# Single and paired replacements in a nanobody against a Streptomyces anti-sigma factor antagonist

The nanobody covers an exposed strand of its target, an anti-sigma factor antagonist from Streptomyces, along with one face of a nearby helix and a few residues near the C-terminus. This surface offers backbone hydrogen bonds, long polar and charged side chains, and some hydrophobic patches.

Target sequence: MTPIHDADRPARRLRAEQRTAAGIRVVSLHGEIDHNAKDLLRKALGPYDARPAHIVADLGGVTFLDSSGISVFIAAHQQIADAGGWLRIAAPQEAVREVLRLVTVDSVIACYPTLEQALSG

Starting nanobody: DVQLVESGGGLVNPGGSLRLSCAASGRTISGYTMGWFRQAPGKEREFVVAIDWNGETADAVSLEGRFTISRDNAKNTVYLQINSLRPEDTAVYYCASRRSYPYNFRFGPGDFDYWGQGTLVTVSS

Predicted structure:
């Protein structure tokens, strides 16, 4: 598959799905988390009127994460913690895992190698 | 297996509501995850909502909770309630199913096994 123009790459644009299972909200993220993804990511991780305050962000489908995304994760973590909940990160791919380690997000937000481990916590 | 037939599509005004149905046959849906996808002209098929065997639901965050799925196992039918319709909701809506498994949170089109023919929803601009 040859590369195509950015405008022709909808698979890179962040998509997010959410579900609640046993009181845990699982937010499944797919694509790239960059400046353009901030609003959707914030919405996906936001402490809406609807609870639960227990959130797992599944990064298994995330191929790119920059400082814009990191700032959203940290703000969400603080907001969730202030409300008595928790945010966990699950299944980051190798490149994303390295970014999280380099900027020490993994010392602030619990990171797990798999979604199942994050759910078991 | 499972045969799925959608109905209830049509032309609606912006801000309106619509309820789609998906009648299943060939097998009961009680052990299945049922979902709705949509495809607008020139776009890829995208996930809308799903409901698991135990009634737990999932939805695309970008759709802002405007789409609600429900199931009636006695009628072997699932429904899609679409509220606050917008012109960008114009699409063919597909019912889809897969066997339910624990911890399966994947909702791409390739993660579903059986598909209906689709029903067209048009939101006037």
């Amino acid at each position: 598959m040859t590369p195509i123009h950015d405008a022709d790459r909808p698979a890179r644009r962040l998509r997010a799905e959410q579900r609640t299972a046993a009181g845990i909200r699982v937010v499944s993220l797919h694509g790239e988390i960059d400046h353009n993804a901030k609003d959707l990511l914030r919405k996906a991780l936001g402490p809406y009127d609807a609870r639960p305050a227990h959130i797992v962000a599944d990064l298994g489908g995330v191929t790119f994460l920059d400082s814009s995304g990191i700032s959203v994760f940290i703000a969400a973590h603080q907001q969730i913690a202030d409300a008595g909940g928790w945010l966990r990160i699950a299944a980051p791919q190798e490149a994303v895992r390295e970014v999280l380690r380099l900027v020490t997000v993994d010392s602030v937000i619990a990171c797990y190698p798999t979604l199942e481990q994050a759910l078991s916590g | 297996d499972v045969q799925l037939v959608e109905s209830g599509g049509g032309l609606v005004n912006p801000g309106g509501s619509l309820r789609l149905s998906c009648a299943a046959s060939g097998r009961t849906i009680s052990g299945y995850t049922m979902g709705w996808f949509r495809q607008a002209p020139g776009k890829e098929r995208e996930f809308v909502v799903a409901i698991d065997w135990n009634g737990e639901t999932a939805d695309a965050v970008s759709l802002e909770g405007r789409f609600t799925i429900s199931r009636d196992n006695a009628k072997n039918t699932v429904y899609l309630q679409i509220n606050s319709l917008r012109p960008e909701d114009t699409a063919v809506y597909y019912c889809a199913s897969r066997r339910s498994y624990p911890y399966n949170f994947r909702f791409g089109p390739g993660d579903f096994d059986y598909w209906g023919q689709g029903t067209l929803v048009t939101v006037s601009s």

Residues are numbered sequentially along each chain, not by an antibody scheme. Every structure and every gain or loss in binding described here is computed, and none has been checked by experiment.

In the starting model, binder Asp59 in CDR2 and Val61 in the framework form backbone hydrogen bonds with Gln18 and Ala16 of the target strand, respectively. Val61 also rests against target Leu40, Lys43 and Ala44 in the helix, and binder Glu64 makes a salt bridge with that lysine. Target Arg19 forms salt bridges with binder Asp52 and Glu56 and touches binder Ala58, Phe105 and Phe107. Binder Phe47 and Phe107 lie against target Glu17, while binder Tyr103 reaches target Glu116 and Leu119.

Each design modifies the running best, initially the starting nanobody, and is compared with it.

Design 1. The CDR2 replacement Ala58Met is predicted to impair binding greatly and is dropped. The alanine sits against target Arg19, whereas with methionine the nanobody cannot be placed reliably on the target. Position 58 adjoins the binder's backbone pairing with the target strand, so a long side chain may lack room there.

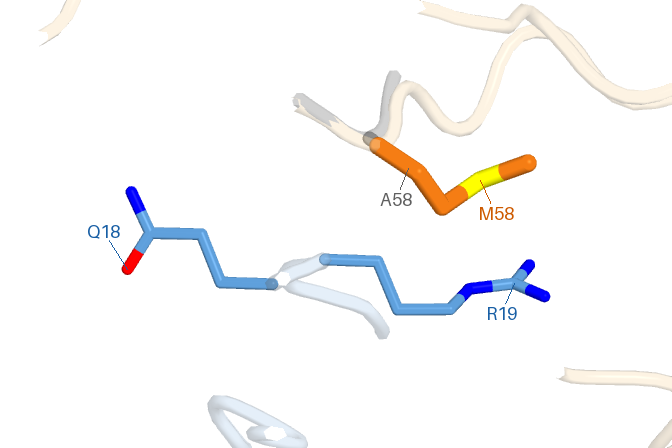
Ala58Met, with the old side chain in gray, the new one in orange, and target Gln18 and Arg19 in blue. These views use one predicted model apiece and draw its polar contacts as dashes; some don't hold up in repeat predictions, and the text doesn't count them.

Design 2. Ala58Ile has a negative predicted effect, and the starting nanobody remains the running best. Again, the alanine's contact with target Arg19 gives way to a complex too uncertain to interpret. Isoleucine is shorter than methionine but branches next to the backbone, which could be awkward where two chains run close together.

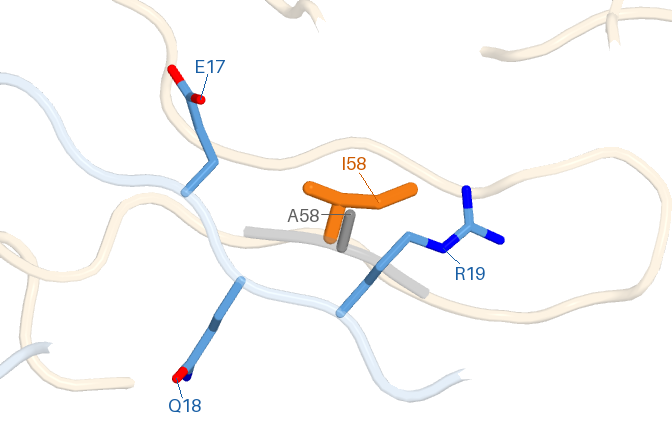
Ala58Ile beside target Glu17, Gln18 and Arg19.

Design 3. Phe105His, in CDR3, is predicted to improve binding and is carried forward. Phenylalanine lies against target Arg19, Val26 and Leu115. Histidine gives up Val26, keeps the other two and adds a hydrogen bond to Arg19, while the salt bridges from binder Asp52 and Glu56 to that arginine disappear. An uncharged histidine offers both a flat ring and a nitrogen that can accept a hydrogen bond. That combination may suit the arginine well enough to outweigh the lost salt bridges, which often contribute little when exposed to water.

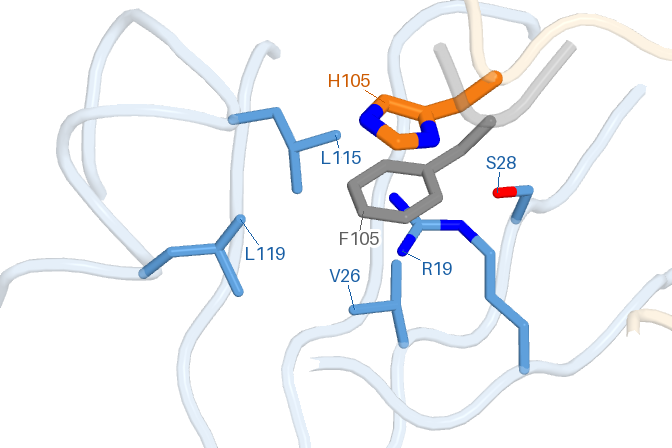
Phe105His among target Arg19, Val26, Ser28, Leu115 and Leu119.

Design 4. For Phe107Tyr, also in CDR3, the predicted effect is positive, and tyrosine joins His105 in the running best. Both rings rest on target Glu17, and the added hydroxyl makes no hydrogen bond to the target in the model. Elsewhere, binder framework residue Glu44 gains a contact with Pro10 in a target loop. The benefit could come from that contact or from a more polar ring edge beside a charged residue.

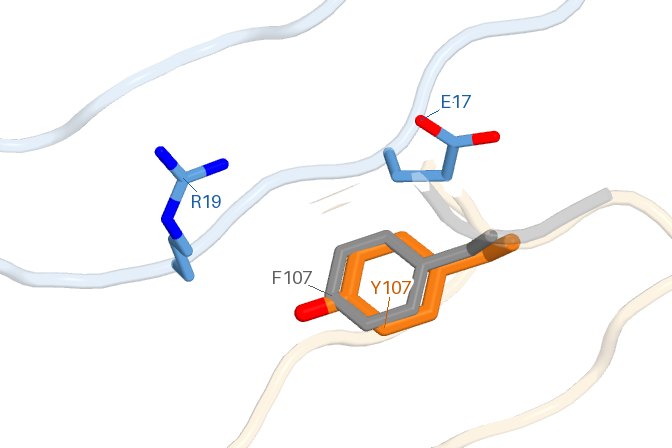
Phe107Tyr with target Glu17 and Arg19.

Design 5. Ala58Ile, now in the presence of His105 and Tyr107, is predicted to impair binding severely and is discarded. In the running best, the alanine only grazes target Gln18 and Arg19, yet isoleucine leaves no dependable model of the complex. Light contact does not necessarily mean that there is space to fill.

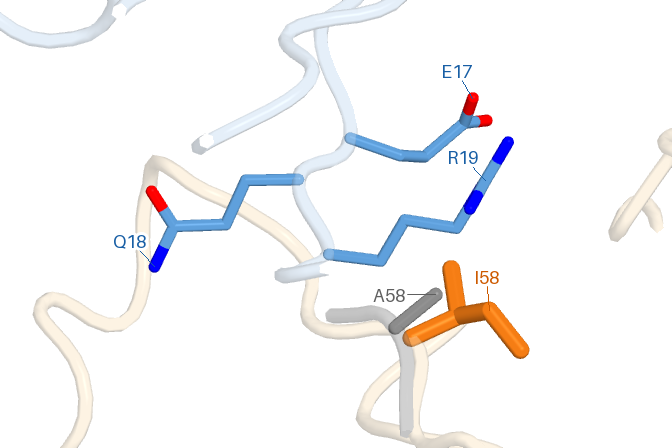
Ala58Ile near Glu17, Gln18 and Arg19 of the target.

Design 6. Asp59Tyr in CDR2 and the reversion His105Phe are together predicted to impair binding, so neither is kept. Tyr59 preserves the aspartate's hydrogen bonds and packing with target Gln18, although binder Val61 loses touch with that residue. Phe105 lacks the hydrogen bond to target Arg19, but touches Arg19, Ala21, Val26 and Leu115 and makes a backbone hydrogen bond to Ser28. The two salt bridges to Arg19 return, and binder Tyr103 meets target Leu119. The added contacts thus bring no predicted gain, and this design alone cannot divide the cost between its replacements.

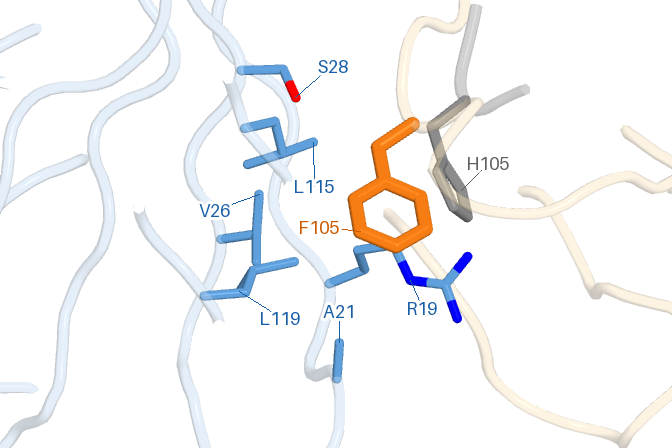
His105Phe with target Arg19, Ala21, Val26, Ser28, Leu115 and Leu119.

Design 7. The CDR2 pair Trp53Asn and Asn54Lys is predicted to improve binding, and both enter the running best. Neither position holds a lasting contact with the target before or after, so contacts do not explain the result. Removing a bulky ring and adding a positive charge might alter the loop's shape or electrostatics, but neither replacement can be credited separately.

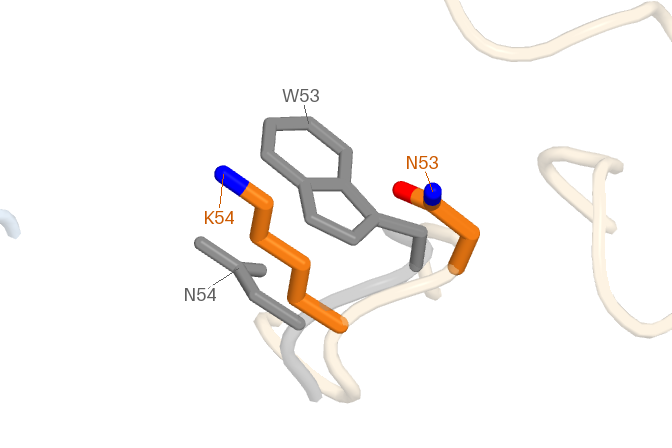
Trp53Asn and Asn54Lys, with no target residue near enough to be drawn.

Design 8. Tyr107Gln has a strongly negative predicted effect, and the tyrosine stays. Glutamine still touches target Glu17, but the nanobody shifts on the target. A broad, rigid ring probably supports this part of the interface in a way that a slender, flexible side chain cannot.

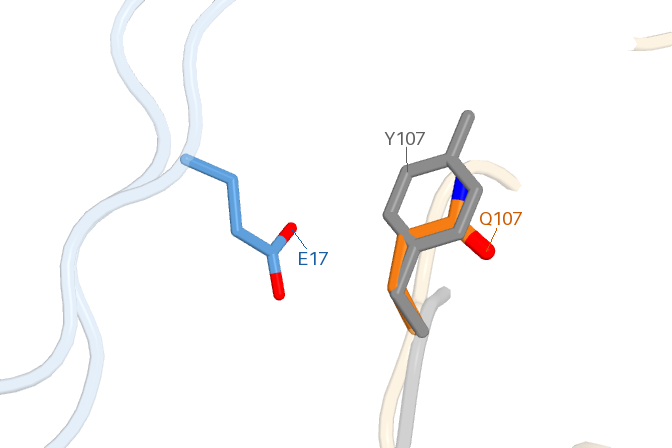
Tyr107Gln next to target Glu17.

Design 9. Ala58Leu is predicted to impair binding by a wide margin and is not retained. Alanine's faint contacts with target Gln18 and Arg19 are again replaced by an unreliable binding arrangement. Leucine branches farther from the backbone than isoleucine, and methionine does not branch at all, so bulk is the likeliest shared problem.

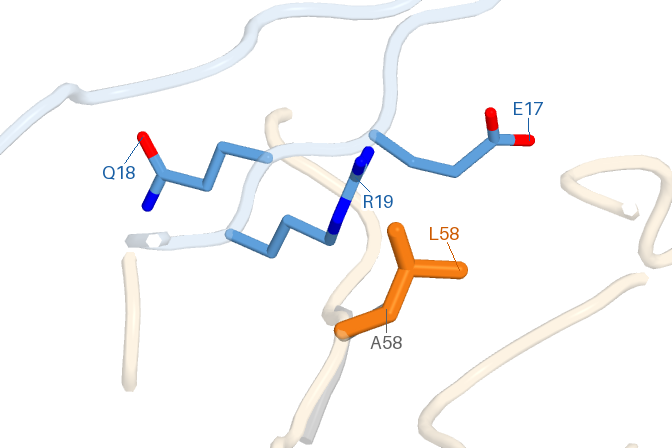
Ala58Leu alongside target Glu17, Gln18 and Arg19.

Design 10. With Tyr107His, the predicted effect is negative, leaving the running best unchanged. Histidine maintains the packing against target Glu17 and adds a hydrogen bond to it. That bond apparently does not compensate for a smaller ring, perhaps because water already serves a surface glutamate well. The loss is milder than with glutamine, consistent with a preference for aromatic side chains here.

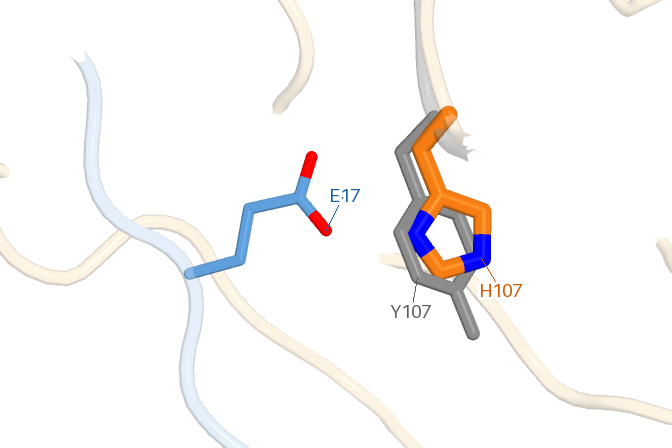
Tyr107His and target Glu17.

Design 11. Asp59Tyr on its own is predicted to impair binding sharply, so aspartate is kept. As in design 6, tyrosine retains the backbone pairing, the additional hydrogen bond and the packing with target Gln18, while binder Val61 loses its contact with that glutamine. The large ring may disturb the neighbouring fit, or the negative charge may matter. The small change in contacts does not fully account for so large an effect.

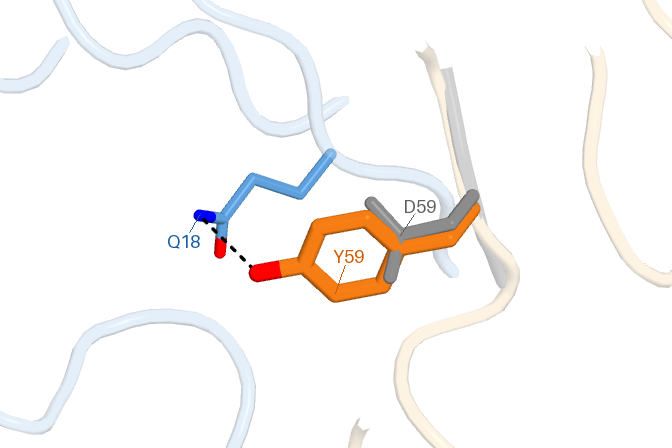
Asp59Tyr beside target Gln18.

Design 12. His105Leu has a large negative predicted effect and is set aside. Leucine touches target Arg19, Val26 and Leu115, but its side chain cannot make histidine's hydrogen bond to the arginine. Binder Ala58 gains packing against target Arg19, and binder Tyr103 against target Leu119. As with phenylalanine, broader hydrophobic contact seems a poor trade for that specific polar interaction.

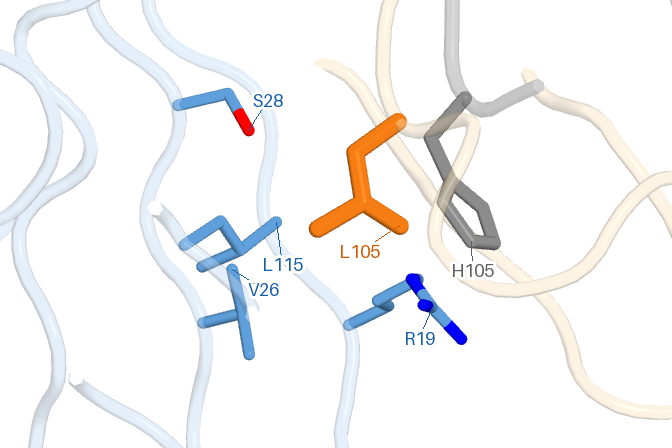
His105Leu among target Arg19, Val26, Ser28 and Leu115.

Design 13. Combining Asp59Leu with Tyr107His is predicted to impair binding greatly, and both are dropped. Leu59 keeps the backbone pairing and packing with target Gln18 but loses the additional hydrogen bond. His107 again bonds to target Glu17, and binder Glu44 parts from target Pro10. Since Tyr107His alone costs less in the same running best, the leucine probably adds a penalty of its own.

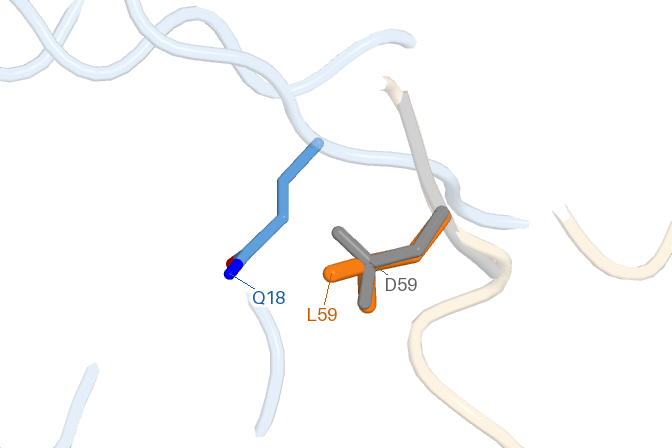
Asp59Leu with target Gln18.

Design 14. The predicted effect of His105Gln is negative, and histidine remains. Glutamine can often mimic histidine's hydrogen bonding, but here it forms no persistent target contact, losing both the bond and the packing with target Arg19. Polarity alone appears insufficient, perhaps because a ring is needed to hold the bonding atom in place.

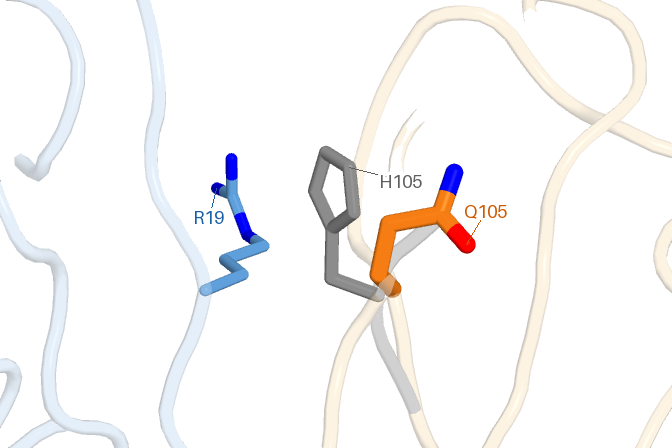
His105Gln near target Arg19.

Design 15. Thr57Glu and Asp59Thr, both in CDR2, are jointly predicted to impair binding and are not adopted. Thr57 only brushes target Gln18, Arg19 and Thr20, and Glu57 just the first two. Thr59 holds the backbone pairing with target Gln18 but loses the additional hydrogen bond and the packing. Those losses are a plausible cause, although neither replacement is tested alone.

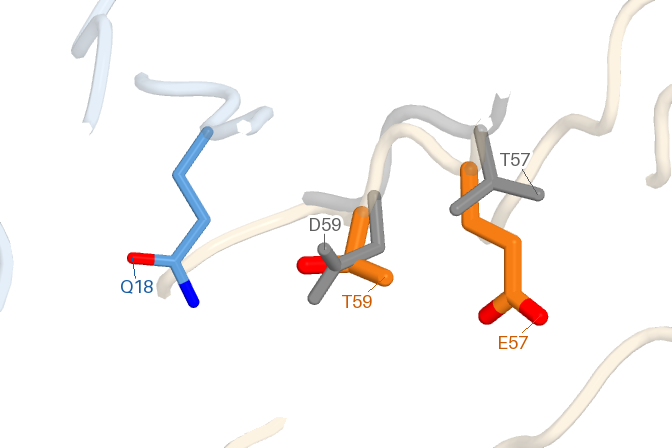
Asp59Thr and Thr57Glu with target Gln18.

The best design overall is design 7, which carries Trp53Asn, Asn54Lys, Phe105His and Phe107Tyr. It is predicted to bind far better than the starting nanobody, and its interface is modelled with confidence.

Final nanobody: DVQLVESGGGLVNPGGSLRLSCAASGRTISGYTMGWFRQAPGKEREFVVAIDNKGETADAVSLEGRFTISRDNAKNTVYLQINSLRPEDTAVYYCASRRSYPYNHRYGPGDFDYWGQGTLVTVSS

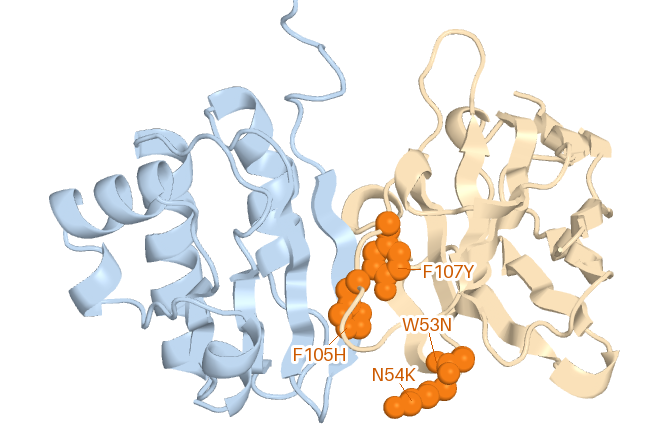
The whole final complex, with the target in pale blue, the binder in pale orange and the side chains that differ from the start as orange spheres.

The predictions favor a binder that fits closely along the target strand from Ala16 to Arg19. Binder Asp59 and Val61 supply the backbone hydrogen bonds, and Val61 and Glu64 engage the neighbouring helix. Binder Phe47 and Glu44 add contacts with target Glu17 and Pro10, respectively. None of these framework residues is varied, so their importance rests on the modelled structure alone.

In CDR2, the predictions favor a small residue at position 58, where alanine beats every larger hydrophobic replacement tried, and the short, charged aspartate at 59, facing target Gln18. Asn53 and Lys54 are favored as a pair, for reasons the contacts do not reveal. In CDR3, position 105 does best with histidine, which both rests on target Arg19 and hydrogen bonds to it, and position 107 with the broad ring of tyrosine against target Glu17. The changes to avoid, on these predictions, are added bulk at 58 or 59, a purely hydrophobic or flexible side chain at 105, and a smaller ring or no ring at 107, even when the replacement appears to add contacts.